Target, DUF3791 domain-containing protein (possibly one domain of it): MSERQISIADMQCWIFRMAQTKWKMSPKECAELFKKYDILGFIDECYELLHVSSYACALEDVEEILKANGVNVCKS
Starting binder, an antibody Fv with a heavy chain (H:) and a light chain (L:): VH: EVQLQQSGPELVKPGASVKISCKTSGYNYNNRFMYWVKQSLGKSLEWIGGNLLYRDEATYKQFFKGKATLTVDKSSSTAYMELRSLTSEDSAVYYCARRSKGTSRSFAFWGQGTSVTVSS VL: DIVMTQSQKFMSTSVGDRVSVTCKSSQNVDDVLAWYQQKPGQSPKALIYSASNRFSGVPDHFTGSGSGTDFTLTISNVQSADLAEYFCQQSYSFPYTFGGGTKLEIK

Computed backbone of the complex, before any changes:
Amino acid sequence: MSERQISIADMQCWIFRMAQTKWKMSPKECAELFKKYDILGFIDECYELLHVSSYACALEDVEEILKANGVNVCKS
Amino acid sequence: EVQLQQSGPELVKPGASVKISCKTSGYNYNNRFMYWVKQSLGKSLEWIGGNLLYRDEATYKQFFKGKATLTVDKSSSTAYMELRSLTSEDSAVYYCARRSKGTSRSFAFWGQGTSVTVSS
Amino acid sequence: DIVMTQSQKFMSTSVGDRVSVTCKSSQNVDDVLAWYQQKPGQSPKALIYSASNRFSGVPDHFTGSGSGTDFTLTISNVQSADLAEYFCQQSYSFPYTFGGGTKLEIK
């Protein structure tokens, strides 16, 4: 893989790990959620816009996507 | 399933502006880009840019900065492209397009095209 | 910008033949290369994604190959319905870019 494709894959992996930690989800639960709402596809397509800010900001974008679909992963 | 419906043909005078709409039906998560492509008569396809629907944030090929403005109405799932200061070189068919879900990275969905004719 | 070059603008063939449409990128695009078919008066239709994968509903006689900078769309057993223009496209990085197109004519 080129350096660019590695960078995209790295961001996808980091966002997934950060989500698991923040949402306190098992890898299986998180993977099913990412698949259902196409989160890896979102990160792939939008990489140019997402990687210029913090990965925490990108995770907030993921949370907004889930919220728009009626899924609240943030515990109060 | 996903369908893109564009506004009808435009016949306009030089110096005017035109605003083309593209409405998505079917699957519509506002977390992906709407792309815009130009095809002049007898020529190849040119990528104009894309607008990230949920943030209304656009990116443009350098040549089209200042010529095209991409916007979105999230509530109606309608994307818009405005072309300003029209010249005969802007006469073309304009397409909206979207990538497929996942990471296939290709334009799976295309609008029917909007013909813009700039004539004096 | 990544320049996509289709060196043959026109190709003439007969029903039943095998033809190859080539596409070369000015830099590495991995396998992030799509092929589109455009028939007269119609929008482009996606045929191939990721250099070699057919979209659902695309006939088996369309085959994509290549990676890096050199890509080929092979049309085996050409049908009259394959009369069209074929474009390659990279979506490796913005700005996305298209090849100049190759018009396939049936003699």
């Amino acid at each position: 893989m080129s350096e660019r494709q590695i960078s995209i894959a790295d961001m996808q992996c980091w966002i997934f790990r950060m989500a698991q930690t923040k949402w306190k989800m098992s890898p299986k639960e998180c993977a099913e959620l990412f698949k259902k709402y196409d989160i890896l596809g979102f990160i792939d397509e939008c990489y140019e816009l997402l990687h210029v800010s913090s990965y925490a900001c990108a995770l907030e974008d993921v949370e907004e996507i889930l919220k728009a679909n009626g899924v609240n992963v943030c515990k109060s | 399933e996903v369908q893109l419906q564009q506004s009808g043909p435009e016949l306009v005078k030089p110096g005017a502006s035109v605003k083309i709409s593209c409405k998505t039906s079917g699957y519509n998560y506002n977390n992906r880009f709407m792309y815009w492509v130009k095809q002049s008569l007898g020529k190849s396809l040119e990528w104009i840019g894309g607008n990230l629907l949920y943030r209304d944030e656009a990116t443009y090929k350098q040549f089209f900065k200042g010529k095209a403005t991409l916007t979105v109405d999230k509530s109606s799932s309608t994307a818009y492209m405005e072309l300003r200061s029209l010249t005969s070189e802007d006469s073309a068919v304009y397409y909206c397009a979207r990538r497929s879900k996942g990471t296939s990275r290709s334009f799976a969905f295309w609008g029917q095209g909007t013909s813009v004719t700039v004539s004096s | 910008d990544i320049v996509m070059t289709q060196s043959q603008k026109f190709m003439s063939t007969s029903v039943g033949d095998r033809v190859s449409v080539t596409c070369k990128s000015s830099q590495n695009v991995d396998d992030v290369l799509a092929w589109y078919q455009q028939k007269p008066g119609q929008s482009p239709k996606a045929l191939i994604y990721s250099a070699s994968n057919r979209f659902s509903g695309v006939p088996d006689h369309f085959t994509g190959s290549g990676s890096g900078t050199d890509f080929t769309l092979t049309i085996s057993n050409v049908q009259s319905a394959d009369l069209a223009e074929y474009f390659c496209q990279q979506s490796y990085s913005f700005p996305y870019t298209f090849g100049g197109g190759t018009k396939l004519e049936i003699k």

Binder residues carry the prefix H: or L: and are numbered sequentially along each chain, not by an antibody scheme; residues without a prefix belong to the target. Nothing here has been tested at the bench: the structures are computed, and each effect is called from how favorably a structure prediction model rates the interface.

The modelled site is mostly helical and strongly acidic. Asp38, Asp44, Glu45, Glu48, Asp61 and Glu64 supply negative charge, while Phe42, Cys46, Leu49 and Ile65 offer greasy surface between them. Arg4, Lys35 and Lys36 add positive charge. In the starting design the heavy chain does most of the work. H:Arg32 pairs with Asp38 and Glu45, H:Arg55 with Asp61, and H:Arg99 and H:Arg105 with Asp44. H:Phe33 and H:Leu52 lie against Cys46 and Leu49, and H:Tyr54 covers Phe42 and Asp61. The light chain reaches Ser2 and Arg4 through L:Tyr92, and Glu48 through L:Phe94.

### Candidate 1: H:p.Arg32His and H:p.Arg99Tyr

This candidate joins H:p.Arg32His in CDR-H1 to H:p.Arg99Tyr in CDR-H3, and it is predicted to bind worse than the starting design, which remains the running best. H:Arg32 forms salt bridges with Asp38 and Glu45; H:His32 keeps only hydrogen bonds to them and loses its contact with Gly41. H:Arg99 pairs with Asp44 and touches Glu45, whereas H:Tyr99 retains only the Glu45 contact. New contacts to Tyr37 and Glu64 appear elsewhere. The likely reason for the decline is the loss of positive charge facing an acidic surface, though the two mutations are not separated.

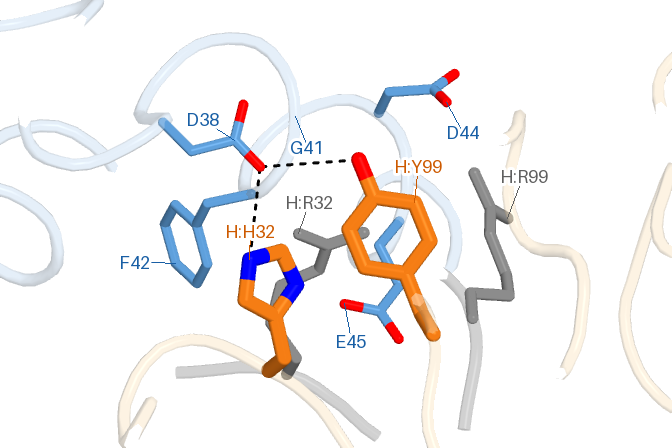
H:p.Arg32His and H:p.Arg99Tyr beside target Asp38, Gly41, Phe42, Asp44 and Glu45, with the old side chains gray, the new ones orange and the target's residues blue. In every panel, a dashed line is a polar contact in that particular model; the text follows the consensus of the predictions, so the two can differ.

### Candidate 2: H:p.Gly102Pro

With the single mutation H:p.Gly102Pro in CDR-H3, predicted binding is reduced, and the running best stands. The backbone of H:Gly102 hydrogen-bonds to Asp38. H:Pro102 loses that bond and rests against Gly41 instead, while H:Arg105 gives up part of its contact with Asp44. Proline has no backbone N–H to donate and is more rigid than glycine, so it probably suits this turn of the loop poorly.

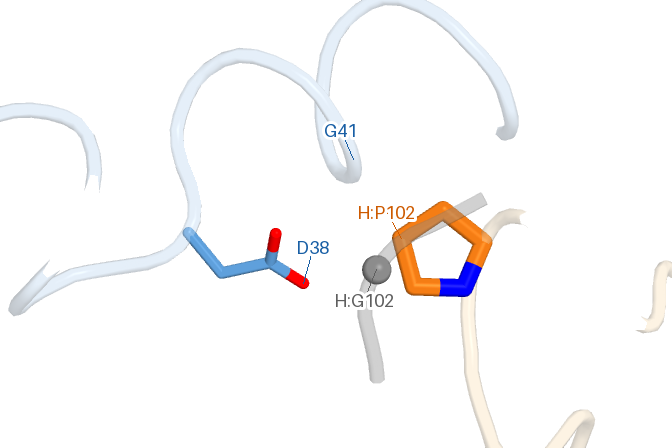
H:p.Gly102Pro beside target Asp38 and Gly41.

### Candidate 3: H:p.Thr103His and L:p.Tyr92Ser

H:p.Thr103His in CDR-H3 and L:p.Tyr92Ser in CDR-L3 are tested together; the pair underperforms the running best in silico and is not kept. H:Thr103 sits against Asp44, but H:His103 makes only marginal contact with Gln12 and Leu40. L:Tyr92 contacts Ser2 and Arg4 and hydrogen-bonds to both, the bond to Arg4 coming from its backbone. L:Ser92 leaves little more than a graze of Arg4 and Gln5. L:Asp30 gains a hydrogen bond to the backbone of Ser2, which evidently does not compensate. Serine is probably too small to replace the tyrosine, but the share owed to each mutation is unknown.

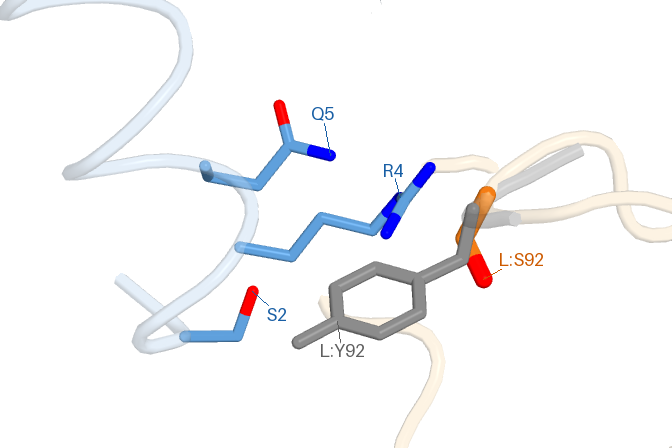
L:p.Tyr92Ser beside target Ser2, Arg4 and Gln5.

### Candidate 4: H:p.Asn31Ser and H:p.Tyr54Arg

Predicted binding is essentially unchanged when H:p.Asn31Ser in CDR-H1 is combined with H:p.Tyr54Arg in CDR-H2, so the running best stays as it is. H:Ser31 keeps the contacts of H:Asn31 with Phe42 and Ile65. H:Tyr54 lies on Phe42 and Asp61 and hydrogen-bonds to Asp61; H:Arg54 leaves both and settles against Glu64. A positive charge near acidic Glu64 may offset what the tyrosine gave, although the contacts alone cannot confirm such a balance.

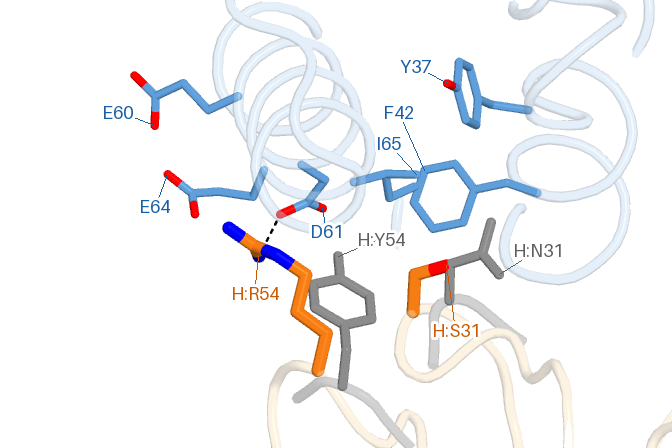
H:p.Asn31Ser and H:p.Tyr54Arg beside target Tyr37, Phe42, Glu60, Asp61, Glu64 and Ile65.

### Candidate 5: H:p.Glu57Arg and H:p.Arg105His

The mutations H:p.Glu57Arg in CDR-H2 and H:p.Arg105His in CDR-H3 are together predicted to impair binding, and neither is carried forward. H:Arg57 keeps the contact of H:Glu57 with Leu49 and adds a salt bridge to Asp61. H:Arg105, however, hydrogen-bonds to Gln5 and pairs with Asp44, and H:His105 replaces all of this with a slight touch on Arg4. The whole binder also shifts on the target, and H:Phe33 and H:Tyr35 lose their contacts with Glu45. One new charge pair does not appear to repay these losses, but the shift makes the individual effects hard to assign.

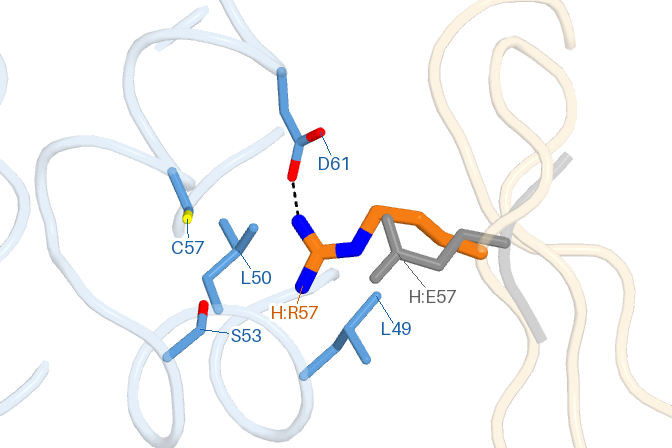
H:p.Glu57Arg beside target Leu49, Leu50, Ser53, Cys57 and Asp61, with the old binder laid onto the new pose.

### Candidate 6: H:p.Phe33Met and H:p.Lys101Phe

H:p.Phe33Met in CDR-H1 and H:p.Lys101Phe in CDR-H3 form a pair that is superior to the running best by the score, and both are carried forward. H:Met33 keeps the contacts of H:Phe33 with Glu45, Cys46 and Leu49, and its backbone gains a hydrogen bond to Glu45. H:Lys101 rests on Asp38, while H:Phe101 touches it only lightly. Nearby, H:Asn31 now hydrogen-bonds to the backbone of Tyr37 and H:Tyr54 reaches Ile65, though H:Arg105 loses some contact with Asp44. Methionine is flexible and nonpolar, which plausibly suits the Cys46 and Leu49 surface; the contribution of H:Phe101 remains unresolved.

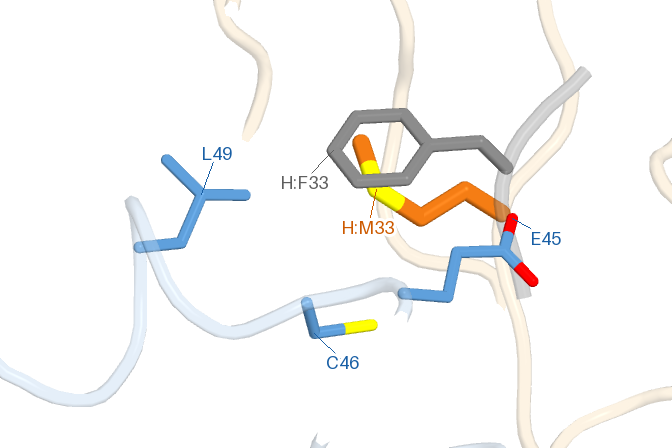
H:p.Phe33Met beside target Glu45, Cys46 and Leu49.

### Candidate 7: H:p.Tyr54Ile

Changing one CDR-H2 residue, H:p.Tyr54Ile, is predicted to improve binding over the running best, and the mutation is kept. H:Tyr54 touches Phe42, Asp61 and Ile65 and hydrogen-bonds to Asp61. H:Ile54 gives up the hydrogen bond but holds all three contacts and adds Glu64. H:Arg55 next door gains hydrogen bonds to Ser53 and to the backbone of Leu49, while H:Asn31 and H:Met33 each lose one. A compact aliphatic side chain probably fits well beside Phe42 and Ile65.

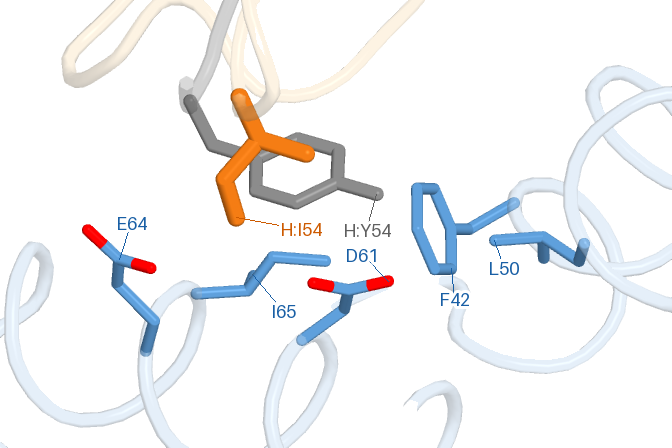
H:p.Tyr54Ile beside target Phe42, Leu50, Asp61, Glu64 and Ile65.

### Candidate 8: H:p.Asn28Thr and L:p.Val32Thr

Neither gain nor loss is predicted for H:p.Asn28Thr in CDR-H1 with L:p.Val32Thr in CDR-L1; the candidate matches the running best, which is retained. H:Asn28 hydrogen-bonds to Asn69, and H:Thr28 keeps only a faint contact there. L:Val32 is just within reach of Gln5, and L:Thr32 has no lasting contact. Both positions seem to lie at the margin of the interface, where small polar changes cost little.

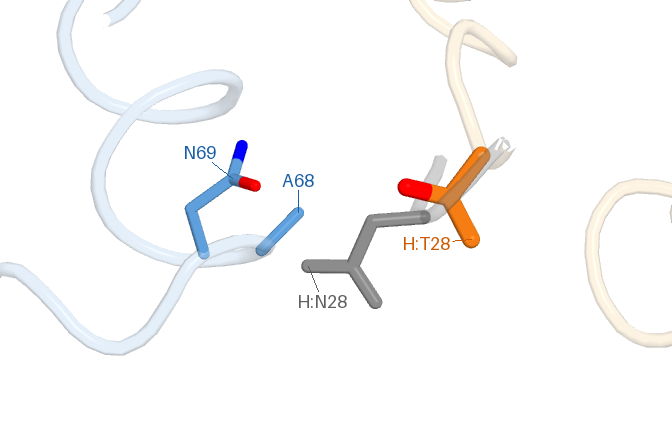
H:p.Asn28Thr beside target Ala68 and Asn69.

### Candidate 9: H:p.Arg55Gln

The lone CDR-H2 mutation H:p.Arg55Gln is inferior to the running best by the score and is dropped. H:Arg55 forms a salt bridge with Asp61 and hydrogen-bonds to Ser53 and the backbone of Leu49. H:Gln55 still contacts Asp61 and hydrogen-bonds to it, but the other two bonds vanish and H:Ile54 loses Phe42. Glutamine is polar but uncharged, so it likely cannot replace the arginine's attraction to Asp61.

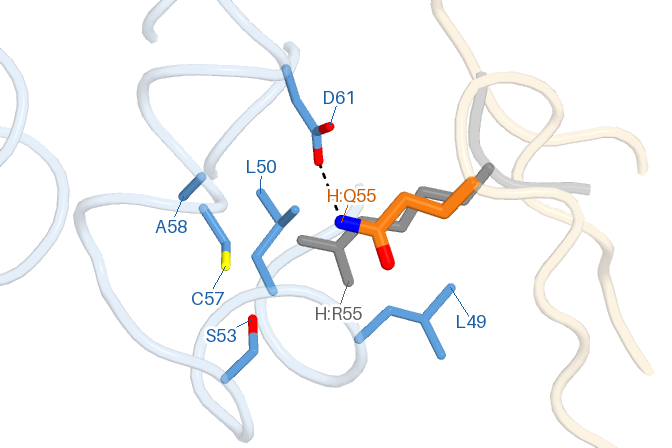
H:p.Arg55Gln beside target Leu49, Leu50, Ser53, Cys57, Ala58 and Asp61.

### Candidate 10: H:p.Arg99Thr and H:p.Ala108Leu

Two CDR-H3 mutations, H:p.Arg99Thr and H:p.Ala108Leu, together outperform the running best in silico, and both are carried forward. H:Arg99 pairs with Asp44 and touches Glu45; H:Thr99 gives up the salt bridge but hydrogen-bonds to Glu45. Position 108 has no lasting target contact before or after. H:Thr103 now meets Asp44, and H:Arg105 hydrogen-bonds to the backbone of Asp44, though it also comes near the like charge of Arg4. H:Arg32 loses a hydrogen bond to the backbone of Asp38. Other CDR-H3 residues may therefore cover Asp44 once H:Arg99 is gone, but the contacts do not show which mutation brings the gain.

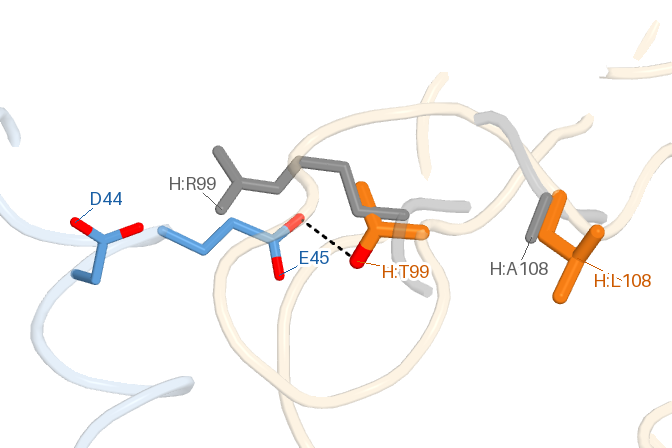
H:p.Arg99Thr and H:p.Ala108Leu beside target Asp44 and Glu45.

### Candidate 11: H:p.Arg55Ile and L:p.Tyr92Leu

H:p.Arg55Ile in CDR-H2, paired with L:p.Tyr92Leu in CDR-L3, is predicted to bind far worse than the running best, which is unchanged. H:Ile55 drops the salt bridge to Asp61 and the hydrogen bonds to Ser53 and the Leu49 backbone, leaving a slight touch on Asp61. L:Leu92 still lies against Arg4 but loses the backbone hydrogen bond made by L:Tyr92. An uncharged, nonpolar side chain is a poor partner for Asp61, in keeping with the decline predicted for H:p.Arg55Gln alone. How much L:p.Tyr92Leu adds is not known.

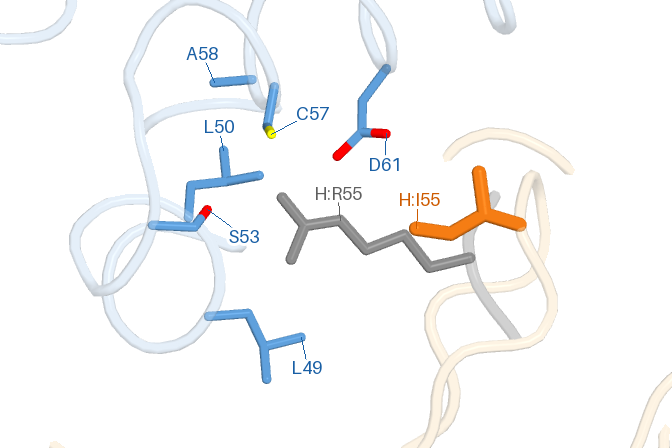
H:p.Arg55Ile beside target Leu49, Leu50, Ser53, Cys57, Ala58 and Asp61.

### Candidate 12: H:p.Arg32Lys

H:p.Arg32Lys, a single mutation in CDR-H1, is predicted to bind better than the running best and is carried forward. H:Lys32 reproduces the listed contacts of H:Arg32: salt bridges to Asp38 and Glu45, and packing against Gly41, Phe42 and Glu45. The only recorded gain lies elsewhere, where H:Phe101 now reaches Lys36. Keeping the positive charge fits the acidic surroundings, but the contacts do not explain why lysine should surpass arginine.

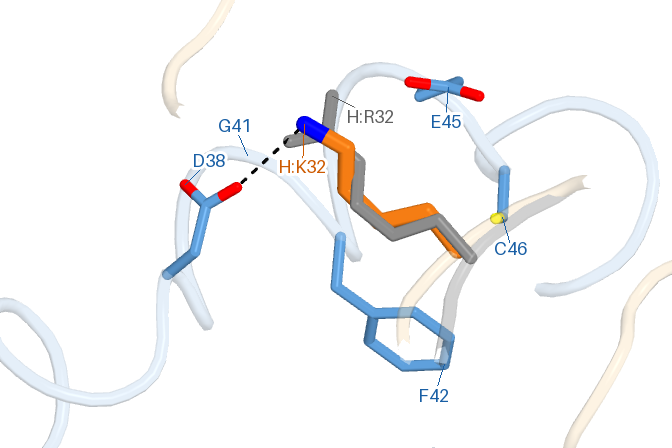
H:p.Arg32Lys beside target Asp38, Gly41, Phe42, Glu45 and Cys46.

### Candidate 13: L:p.Tyr96Leu

For L:p.Tyr96Leu, a single mutation in CDR-L3, predicted binding is reduced and the running best holds. L:Tyr96 only grazes Glu45, and L:Leu96 has no lasting contact. The larger changes are in the heavy chain: H:Arg105 loses its salt bridge with Asp44 and H:Thr103 leaves the same residue. H:Ser104 gains a hydrogen bond to Asp44, H:Arg105 one to the backbone of Glu45, and H:Phe101 a contact with Tyr37. The tyrosine may thus matter mainly by supporting the neighboring CDR-H3 loop.

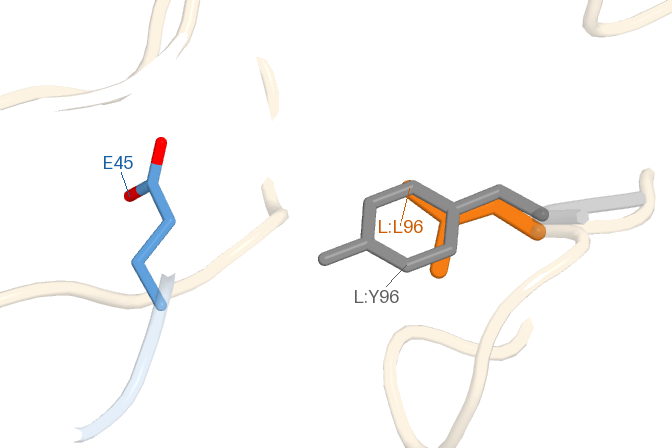
L:p.Tyr96Leu beside target Glu45.

### Candidate 14: H:p.Met33Arg and L:p.Asp30Asn

Combining H:p.Met33Arg in CDR-H1 with L:p.Asp30Asn in CDR-L1 is predicted to impair binding severely, and both are rejected. H:Met33 lies against Glu45, Cys46 and Leu49. H:Arg33 gains hydrogen bonds to Glu45 but loses that packing, and H:Leu52 also leaves Leu49. L:Asn30 keeps the hydrogen bond of L:Asp30 to Ser2. A charged side chain is probably a poor match for the greasy surface at Cys46 and Leu49, though the pair is not separated.

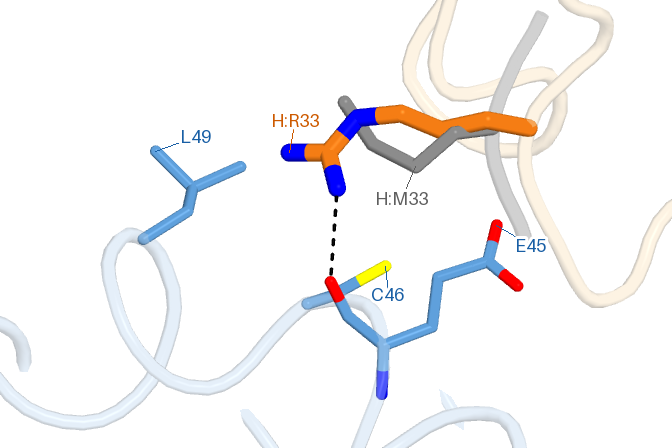
H:p.Met33Arg beside target Glu45, Cys46 and Leu49.

### Candidate 15: H:p.Arg105Gly and L:p.Tyr96Asp

H:p.Arg105Gly in CDR-H3 and L:p.Tyr96Asp in CDR-L3 together underperform the running best by a wide margin in silico, and neither is kept. H:Arg105 pairs with Asp44 and hydrogen-bonds to its backbone, despite sitting near Arg4; H:Gly105 touches nothing steadily. L:Asp96 loses the faint contact of L:Tyr96 with Glu45. H:Thr103 also leaves Asp44, and L:Phe94 leaves Leu49. Removing a positive charge beside Asp44 while adding a negative one near Glu45 plausibly hurts on both counts, but the shares cannot be divided.

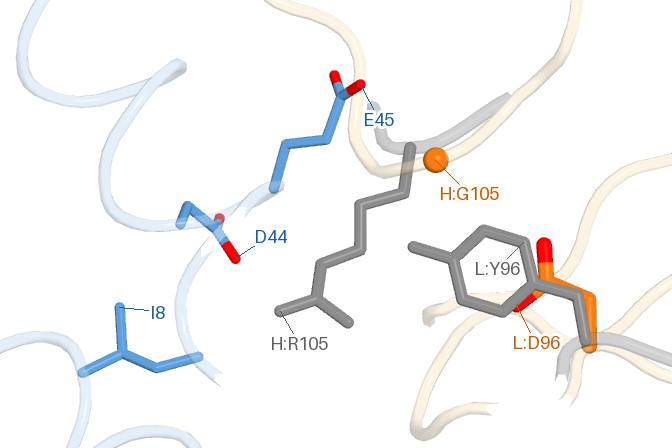
H:p.Arg105Gly and L:p.Tyr96Asp beside target Ile8, Asp44 and Glu45.

### Final design

Final binder, the best of the series: VH: EVQLQQSGPELVKPGASVKISCKTSGYNYNNKMMYWVKQSLGKSLEWIGGNLLIRDEATYKQFFKGKATLTVDKSSSTAYMELRSLTSEDSAVYYCARTSFGTSRSFLFWGQGTSVTVSS VL: DIVMTQSQKFMSTSVGDRVSVTCKSSQNVDDVLAWYQQKPGQSPKALIYSASNRFSGVPDHFTGSGSGTDFTLTISNVQSADLAEYFCQQSYSFPYTFGGGTKLEIK

It carries H:p.Arg32Lys, H:p.Phe33Met, H:p.Tyr54Ile, H:p.Arg99Thr, H:p.Lys101Phe and H:p.Ala108Leu, and is predicted to bind far better than the starting design. The model is confident in this interface, but real binding remains unknown.

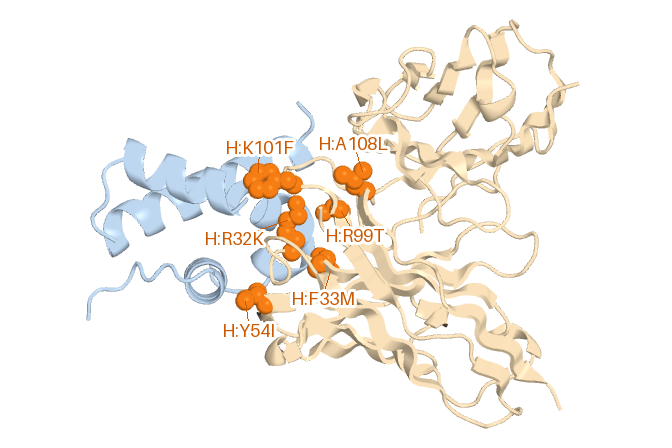
The whole final complex, with the target pale blue, the binder pale orange and the side chains that differ from the start shown as orange spheres.

### What this target wants from a binder

The predictions favor positive charge at a few chosen points on the acidic surface. H:55 is the clearest: arginine facing Asp61 is favored over glutamine, and isoleucine does badly, though in company. At H:32, lysine is preferred to arginine for meeting Asp38 and Glu45, while histidine appears only in a losing pair. Arginine at H:105 seems valuable opposite Asp44, but both of its replacements are tested alongside other mutations. More charge is not always better: threonine replaces arginine at H:99 in a pair predicted to improve binding.

Between these charges, the greasy surface calls for nonpolar side chains. Isoleucine at H:54 suits Phe42 and Ile65 better than tyrosine does, and methionine at H:33 looks suitable against Cys46 and Leu49, where arginine is best avoided; both results at H:33 come from pairs. Glycine at H:102 is worth keeping for its backbone bond to Asp38, and proline there is disfavored.

On the light chain, tyrosine at L:96 is favored over leucine despite its slight contact, and tyrosine at L:92 is the cautious choice near Arg4. The margins, such as H:28, H:31 and L:32, appear tolerant of small polar changes.